A binder for this site on a cold-shock protein from Alphaproteobacteria has to solve two chemical problems at once. It must cover exposed aromatic rings, which favor nonpolar partners, while accommodating nearby lysine and arginine side chains, whose charges are costly to bury unpaired.

The target sequence: MAKGKVKWFNAAKGYGFIQPEDGDKDIFVHVSALQEAGIESLQDDQPIEYELIDGRDGRQMAGHLKPS

The starting nanobody (VHH): EVQLVESGGGVVQPGGSLRLSCAASGFTSDNTFDYWYRQAAGIERELIASITPGGSTKYVDSVKGRFTISRDNSENTMYLQMNSLRAEDTGLYYCAKEDSVRVYGEYYPLGSEYWGQGTLVTVSS

Predicted structure:
């Protein structure tokens, strides 16, 4: 599990980004990953754990979310 | 309403070629990830080729160098050129489209998926 904090999440658009603890690039997160984890919403700067998962196009995004 | 219709399937000898088409209707944007899948009898549907909204392509190893995905946005059509066909390429071929968003100059899939009904390719002597 990787660690980071929510940079922002736009509930109306259904996506946002996680700022990794140890990485340079923000990681895309889609609302489907929240639904899978039973998470209703994410707040700016919220600590969170995640796994990098491969999309169909091979681009990595955040999945298997666990709020810290 | 959005519809995807595959065509171009058929019976071909080993070593032959086919070009599959996937005509899209009801789409108002060319910002989609485009995919080809295939399904052999008794096997799970397999992603074999993809093309991003920006035109980058990826292939599974078993088709790399033989198949080419392409897209013509002016005709709302994507294609799969299949060369050097083998018996193991036999199956039902599906096209799929996935909506995207562009953020910070990158395209991300949104999970809204559209599928065709499939076109049959049979490679047999």
């Amino acid at each position: 599990m990787a660690k980071g904090k929510v940079k922002w999440f736009n509930a109306a658009k259904g996506y946002g980004f996680i700022q990794p603890e140890d990485g340079d690039k923000d990681i895309f997160v889609h609302v489907s990953a929240l639904q899978e984890a039973g998470i209703e919403s994410l707040q700016d700067d919220q600590p969170i754990e995640y796994e990098l998962i491969d999309g169909r196009d091979g681009r990595q995004m955040a999945g298997h979310l666990k709020p810290s | 309403e959005v519809q995807l219709v595959e065509s171009g399937g058929g019976v071909v000898q080993p070593g032959g070629s086919l070009r599959l088409s996937c005509a899209a209707s009801g789409f108002t944007s060319d910002n989609t990830f485009d995919y080809w899948y295939r399904q052999a009898a008794g096997i799970e549907r397999e992603l074999i080729a993809s093309i991003t909204p920006g035109g980058s392509t990826k292939y599974v190893d078993s088709v790399k160098g033989r198949f080419t995905i392409s897209r013509d946005n002016s005709e709302n059509t994507m294609y799969l050129q299949m060369n050097s066909l083998r018996a193991e390429d036999t199956g039902l071929y599906y096209c799929a489209k996935e909506d995207s968003v562009r953020v910070y100059g990158e395209y991300y899939p949104l999970g809204s998926e559209y599928w065709g009904q499939g076109t049959l390719v049979t490679v047999s002597s």

Numbering runs sequentially along each chain, not by an antibody scheme. At the start, the binder's CDR3 loop lies across target Trp8, Tyr15, Phe17 and Phe28, while residues from the CDRs and framework meet a target loop bearing Arg56 and Asp57. Every structure and outcome here is a computed prediction, not a laboratory measurement. Each trial modifies the best design so far, called the reference.

## Trial 1: L110Q

Binder Leu110 makes a backbone hydrogen bond to target His30. What does L110Q do?

It is predicted to diminish binding, so the starting design remains the reference. The variant cannot be placed reliably, and since glutamine could make the same backbone bond, the contacts leave the loss unexplained.

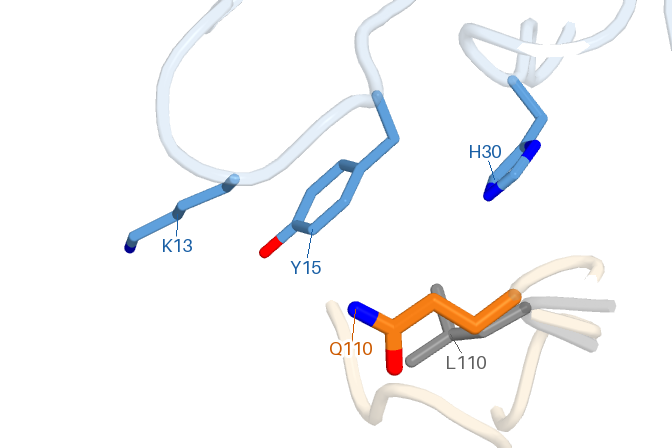
L110Q near target Lys13, Tyr15 and His30, with the old side chain gray, the new one orange and target residues blue. Throughout, dashed lines are the polar contacts of just the one model drawn; the text counts only contacts that most of the models share.

## Trial 2: V103E

Binder Val103 rests against target Tyr15 and Phe17. How does V103E fare beside these rings?

The substitution is predicted to boost binding, and this variant becomes the reference. Glu103 keeps those contacts, reaches target Trp8 and hydrogen-bonds to Tyr15. Its methylene groups probably preserve nonpolar packing while carrying the carboxylate out to a polar partner.

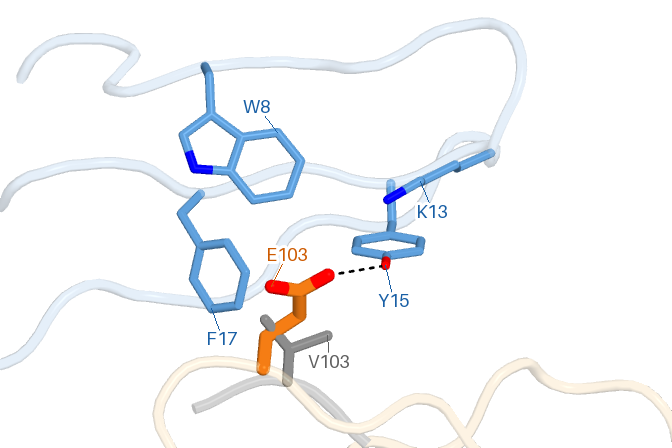
V103E with target Trp8, Lys13, Tyr15 and Phe17.

## Trial 3: Y35F/E103D/L110F

Binder Tyr35 touches target Arg56, Glu103 sits among the rings, and Leu110 now meets target Tyr15 as well as His30. What follows from Y35F/E103D/L110F?

Together they are predicted to diminish binding sharply. No dependable binding geometry emerges, and this trial alone cannot divide the blame.

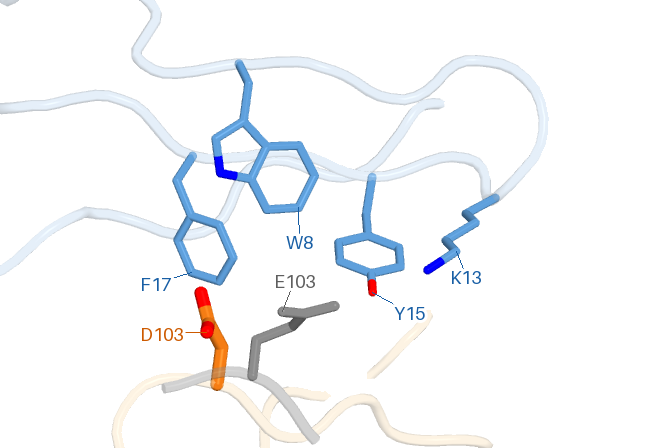
E103D with target Trp8, Lys13, Tyr15 and Phe17.

## Trial 4: E98Q

Binder Glu98 forms a salt bridge with target Arg56. What happens when E98Q swaps acid for amide?

Removing the charge is predicted to diminish binding. Gln98 hydrogen-bonds to Arg56, probably a weaker partnership than the ion pair, and binder Leu110 loses its backbone bond to target His30.

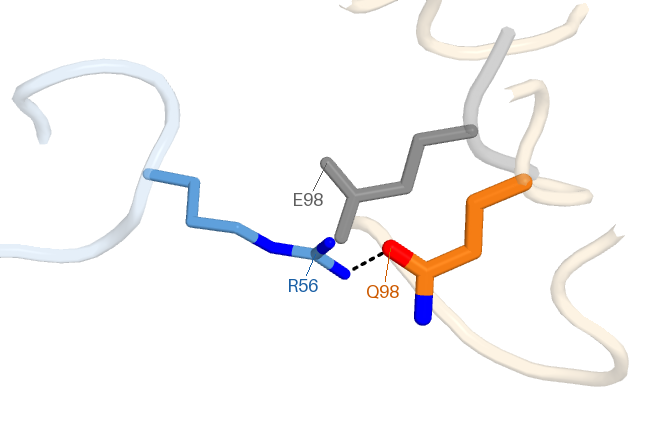
E98Q beside target Arg56.

## Trial 5: D30N/E98Q

Binder Asp30, in CDR1, has no persistent target contact, whereas Glu98 pairs with target Arg56. How does D30N/E98Q compare?

This pair is predicted to diminish binding. Neither new residue holds a steady contact, and the bond to target His30 disappears again. Losing the salt bridge may be explanation enough.

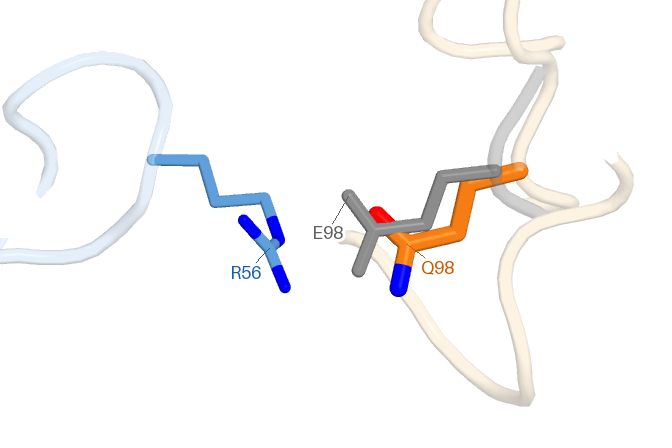
The E98Q substitution of D30N/E98Q, with target Arg56.

## Trial 6: E98W/V101Y/Y104M

Binder Glu98 pairs with target Arg56, Val101 lies against target Tyr15 and Phe28, and Tyr104 engages target Trp8 and Phe17. What does E98W/V101Y/Y104M bring?

The combination is predicted to diminish binding greatly, leaving the binder's placement uncertain. Added bulk and lost polar bonds are both plausible causes.

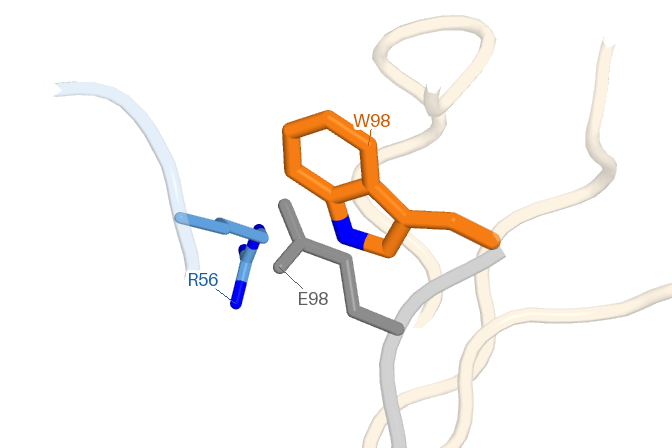
E98W beside target Arg56.

## Trial 7: S56R/E98Q

Binder Ser56, in CDR2, makes no lasting target contact. What if it changes along with the salt-bridging Glu98, in S56R/E98Q?

Binding is predicted to diminish. Gln98 hydrogen-bonds to target Arg56, but the binder's new arginine lands near target Arg59, where repulsion is possible. Binder Leu110 loses its bond to target His30, and binder Glu113 stops packing against target Arg56. Since E98Q alone is unfavorable, the new arginine's share is unclear.

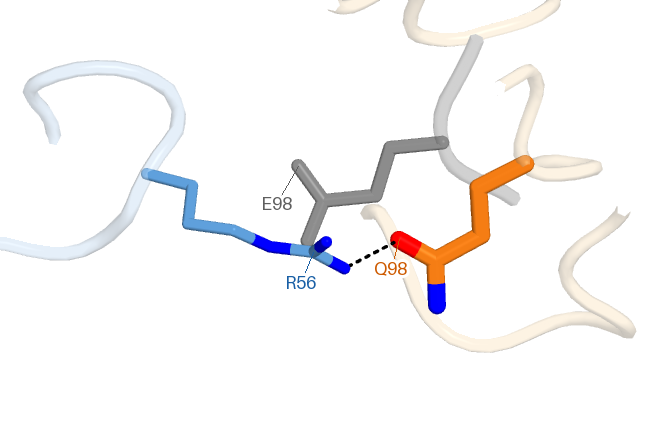
The E98Q substitution of S56R/E98Q, with target Arg56.

## Trial 8: E103D

Binder Glu103 touches target Trp8, Tyr15 and Phe17 and hydrogen-bonds to Tyr15. Does shortening it by one methylene, in E103D, matter?

This alone is predicted to diminish binding severely, with no trustworthy complex. Because valine is tolerated here, shortness cannot be the whole reason. Aspartate probably holds its charge against the rings without glutamate's reach to a partner, which could also account for trial 3.

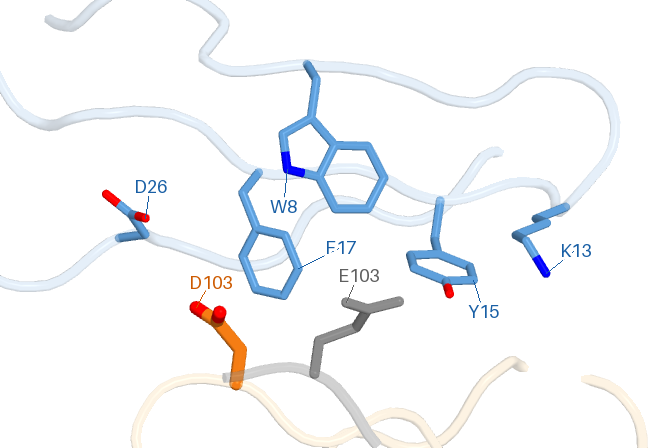
E103D with target Trp8, Lys13, Tyr15, Phe17 and Asp26.

## Trial 9: P109D

Binder Pro109 only grazes target Phe28, Arg59 and Met61. What is the effect of P109D?

It is predicted to diminish binding markedly, and no reliable arrangement results. Such light contacts hardly explain this. Proline may shape CDR3, or a carboxylate may be unwelcome beside nonpolar groups.

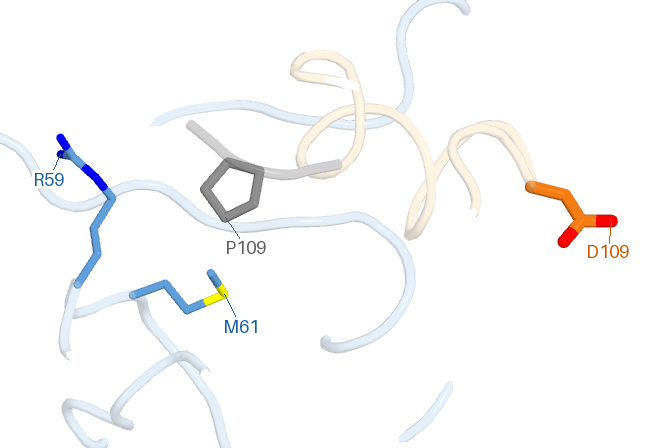
P109D overlaid on the reference's pose, with target Arg59 and Met61.

## Trial 10: E103M/Y107D/Y108M

Binder Glu103 hydrogen-bonds to target Tyr15, Tyr107 makes a backbone bond to target Arg59, and Tyr108 covers target Phe17 and Phe28. Where does E103M/Y107D/Y108M lead?

These substitutions are predicted to diminish binding steeply, and the geometry becomes uncertain. Methionine reproduces neither a carboxylate nor a flat ring, which may matter, but the individual effects cannot be separated.

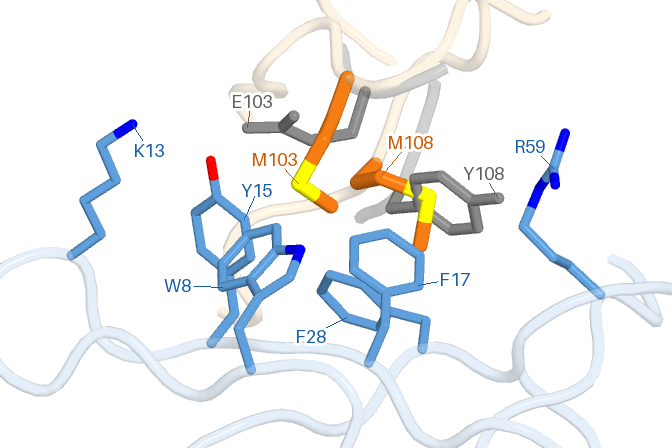
E103M/Y108M overlaid on the reference's pose, with target Trp8, Tyr15, Phe17, Phe28 and Arg59.

## Trial 11: Y104F

Binder Tyr104 hydrogen-bonds to target Trp8 and leans on Phe17. What happens when Y104F removes its hydroxyl?

That removal is predicted to diminish binding. Phe104 still meets target Phe17, but the bond to Trp8 is gone, suggesting that the hydroxyl contributes beyond the ring's packing.

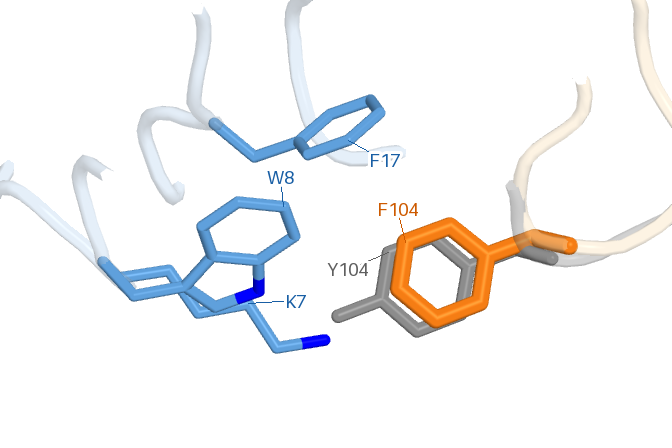
Y104F with target Lys7, Trp8 and Phe17.

## Trial 12: E103N/P109D

Binder Glu103 lies against the aromatic patch, while Pro109 brushes target Phe28, Arg59 and Met61. How does E103N/P109D perform?

Binding is predicted to diminish greatly, with no convincing placement. P109D does this by itself, so little can be inferred about asparagine.

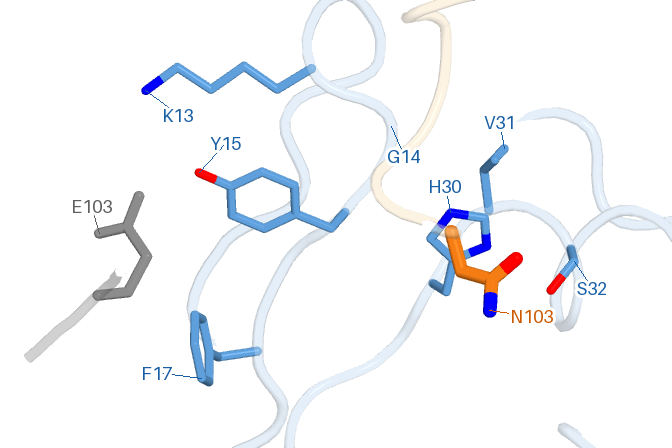
E103N overlaid on the reference's pose, near target Lys13, Tyr15, Phe17 and His30.

## Trial 13: V101L

Binder Val101 nestles against target Tyr15 and Phe28. What does the extra carbon of V101L do?

The larger side chain is predicted to diminish binding strongly. No dependable structure shows why, but the space may suit compact, beta-branched valine and exclude anything longer, consistent with the tyrosine in trial 6.

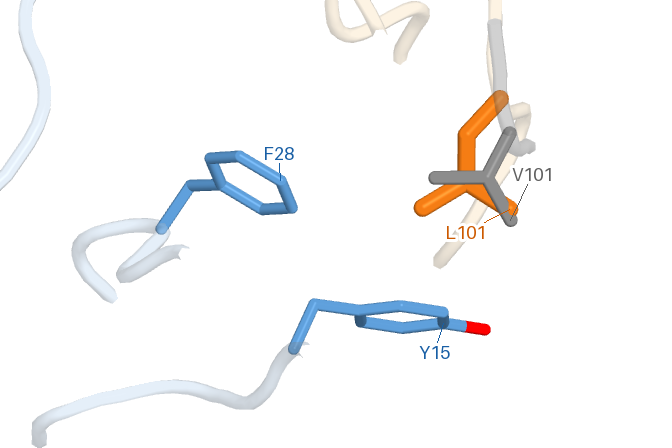
V101L with target Tyr15 and Phe28.

## Trial 14: E103I/P109L

Binder Glu103 contacts target Trp8, Tyr15 and Phe17, and Pro109 skims target Phe28, Arg59 and Met61. Does the more hydrophobic E103I/P109L suit this surface?

The pair is predicted to diminish binding sharply, leaving no secure geometry. Losing glutamate's hydrogen bond, proline's rigidity or both could be responsible.

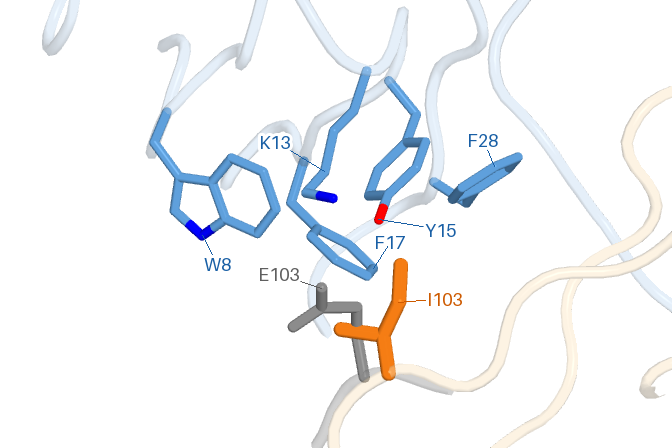
E103I with target Trp8, Lys13, Tyr15, Phe17 and Phe28.

## Trial 15: N31D/E98Q/G111P

Binder Asn31 in CDR1 and Gly111 in CDR3 lack steady target contacts, while Glu98 pairs with target Arg56. What comes of N31D/E98Q/G111P?

The set is predicted to boost binding, and all three substitutions enter the reference. Pro111 packs against target His30, Gln98 only brushes Arg56, and Asp31 has no steady contact. Binder Glu103 gains a salt bridge to target Lys13 and binder Tyr37 meets Arg56, although Leu110 loses its bond to His30.

Since E98Q alone is unfavorable, proline is a plausible contributor, adding contact while stiffening the loop. However, no variant separates it from N31D.

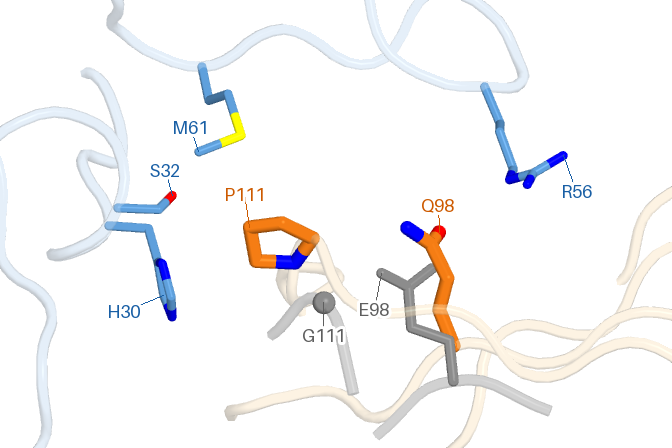
G111P/E98Q with target His30, Ser32, Arg56 and Met61.

## Trial 16: D99E/E113D

Binder Asp99 has no steady target contact, while Glu113 packs against target Arg56 and forms a salt bridge with it. What does exchanging their lengths, in D99E/E113D, do?

The exchange is predicted to boost binding, and both substitutions are kept. Asp113 retains the salt bridge without the packing, Glu99 finds no steady partner on the target, and binder Tyr37 loses its packing against Arg56. These contacts do not explain the gain.

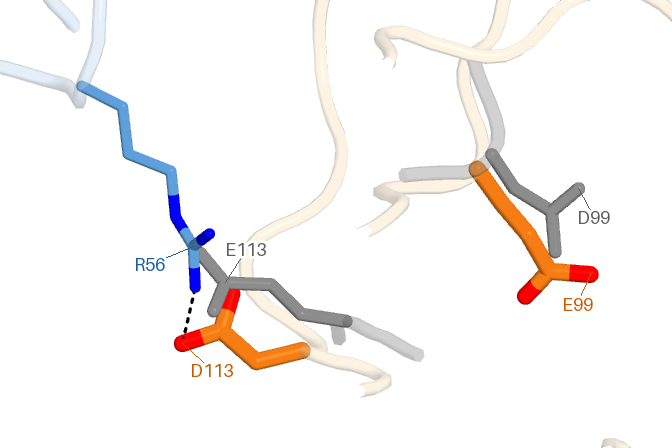
D99E/E113D with target Arg56.

## What this target wants

The best design comes from trial 16 and carries N31D/E98Q/D99E/V103E/G111P/E113D. Together these substitutions are predicted to boost binding greatly over the start, with moderate confidence in the modelled interface.

Its sequence: EVQLVESGGGVVQPGGSLRLSCAASGFTSDDTFDYWYRQAAGIERELIASITPGGSTKYVDSVKGRFTISRDNSENTMYLQMNSLRAEDTGLYYCAKQESVREYGEYYPLPSDYWGQGTLVTVSS

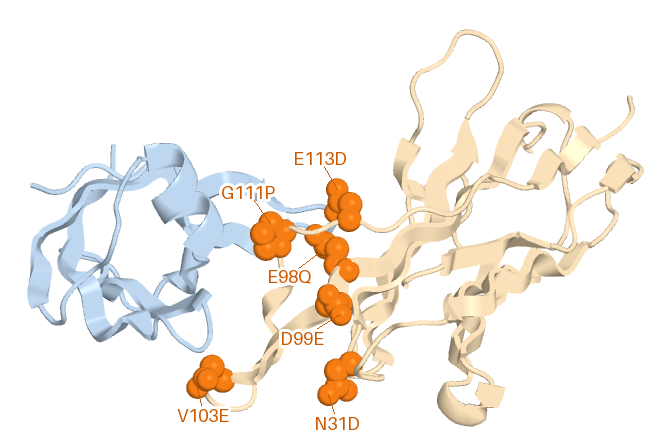
The final complex, with the target pale blue, the binder pale orange and side chains that differ from the start as orange spheres.

Over the target's aromatic patch, the predictions favor a closely fitted CDR3: compact Val101, Glu103 long enough to reach target Tyr15 and Lys13, and Tyr104 with its hydroxyl available to target Trp8. Binder Tyr108 covers target Phe17 and Phe28, though it is never tested alone. The predictions also favor keeping binder Pro109, and the best design adds Pro111 against target His30.

Around target Arg56, the favored design offers an acidic partner, Asp113, with packing from binder Tyr35, Gln98 and Trp115. Nearby, binder Phe33 meets target Arg59, and binder Lys58 hydrogen-bonds to the backbone of target Asp57.

In the binder, the predictions discourage enlarging Val101, placing aspartate at 103 or 109, removing the Tyr104 hydroxyl, putting glutamine at 110, and neutralizing Glu98 without compensating changes. Although the site is positively charged, an acid appears to help only where its length and position fit.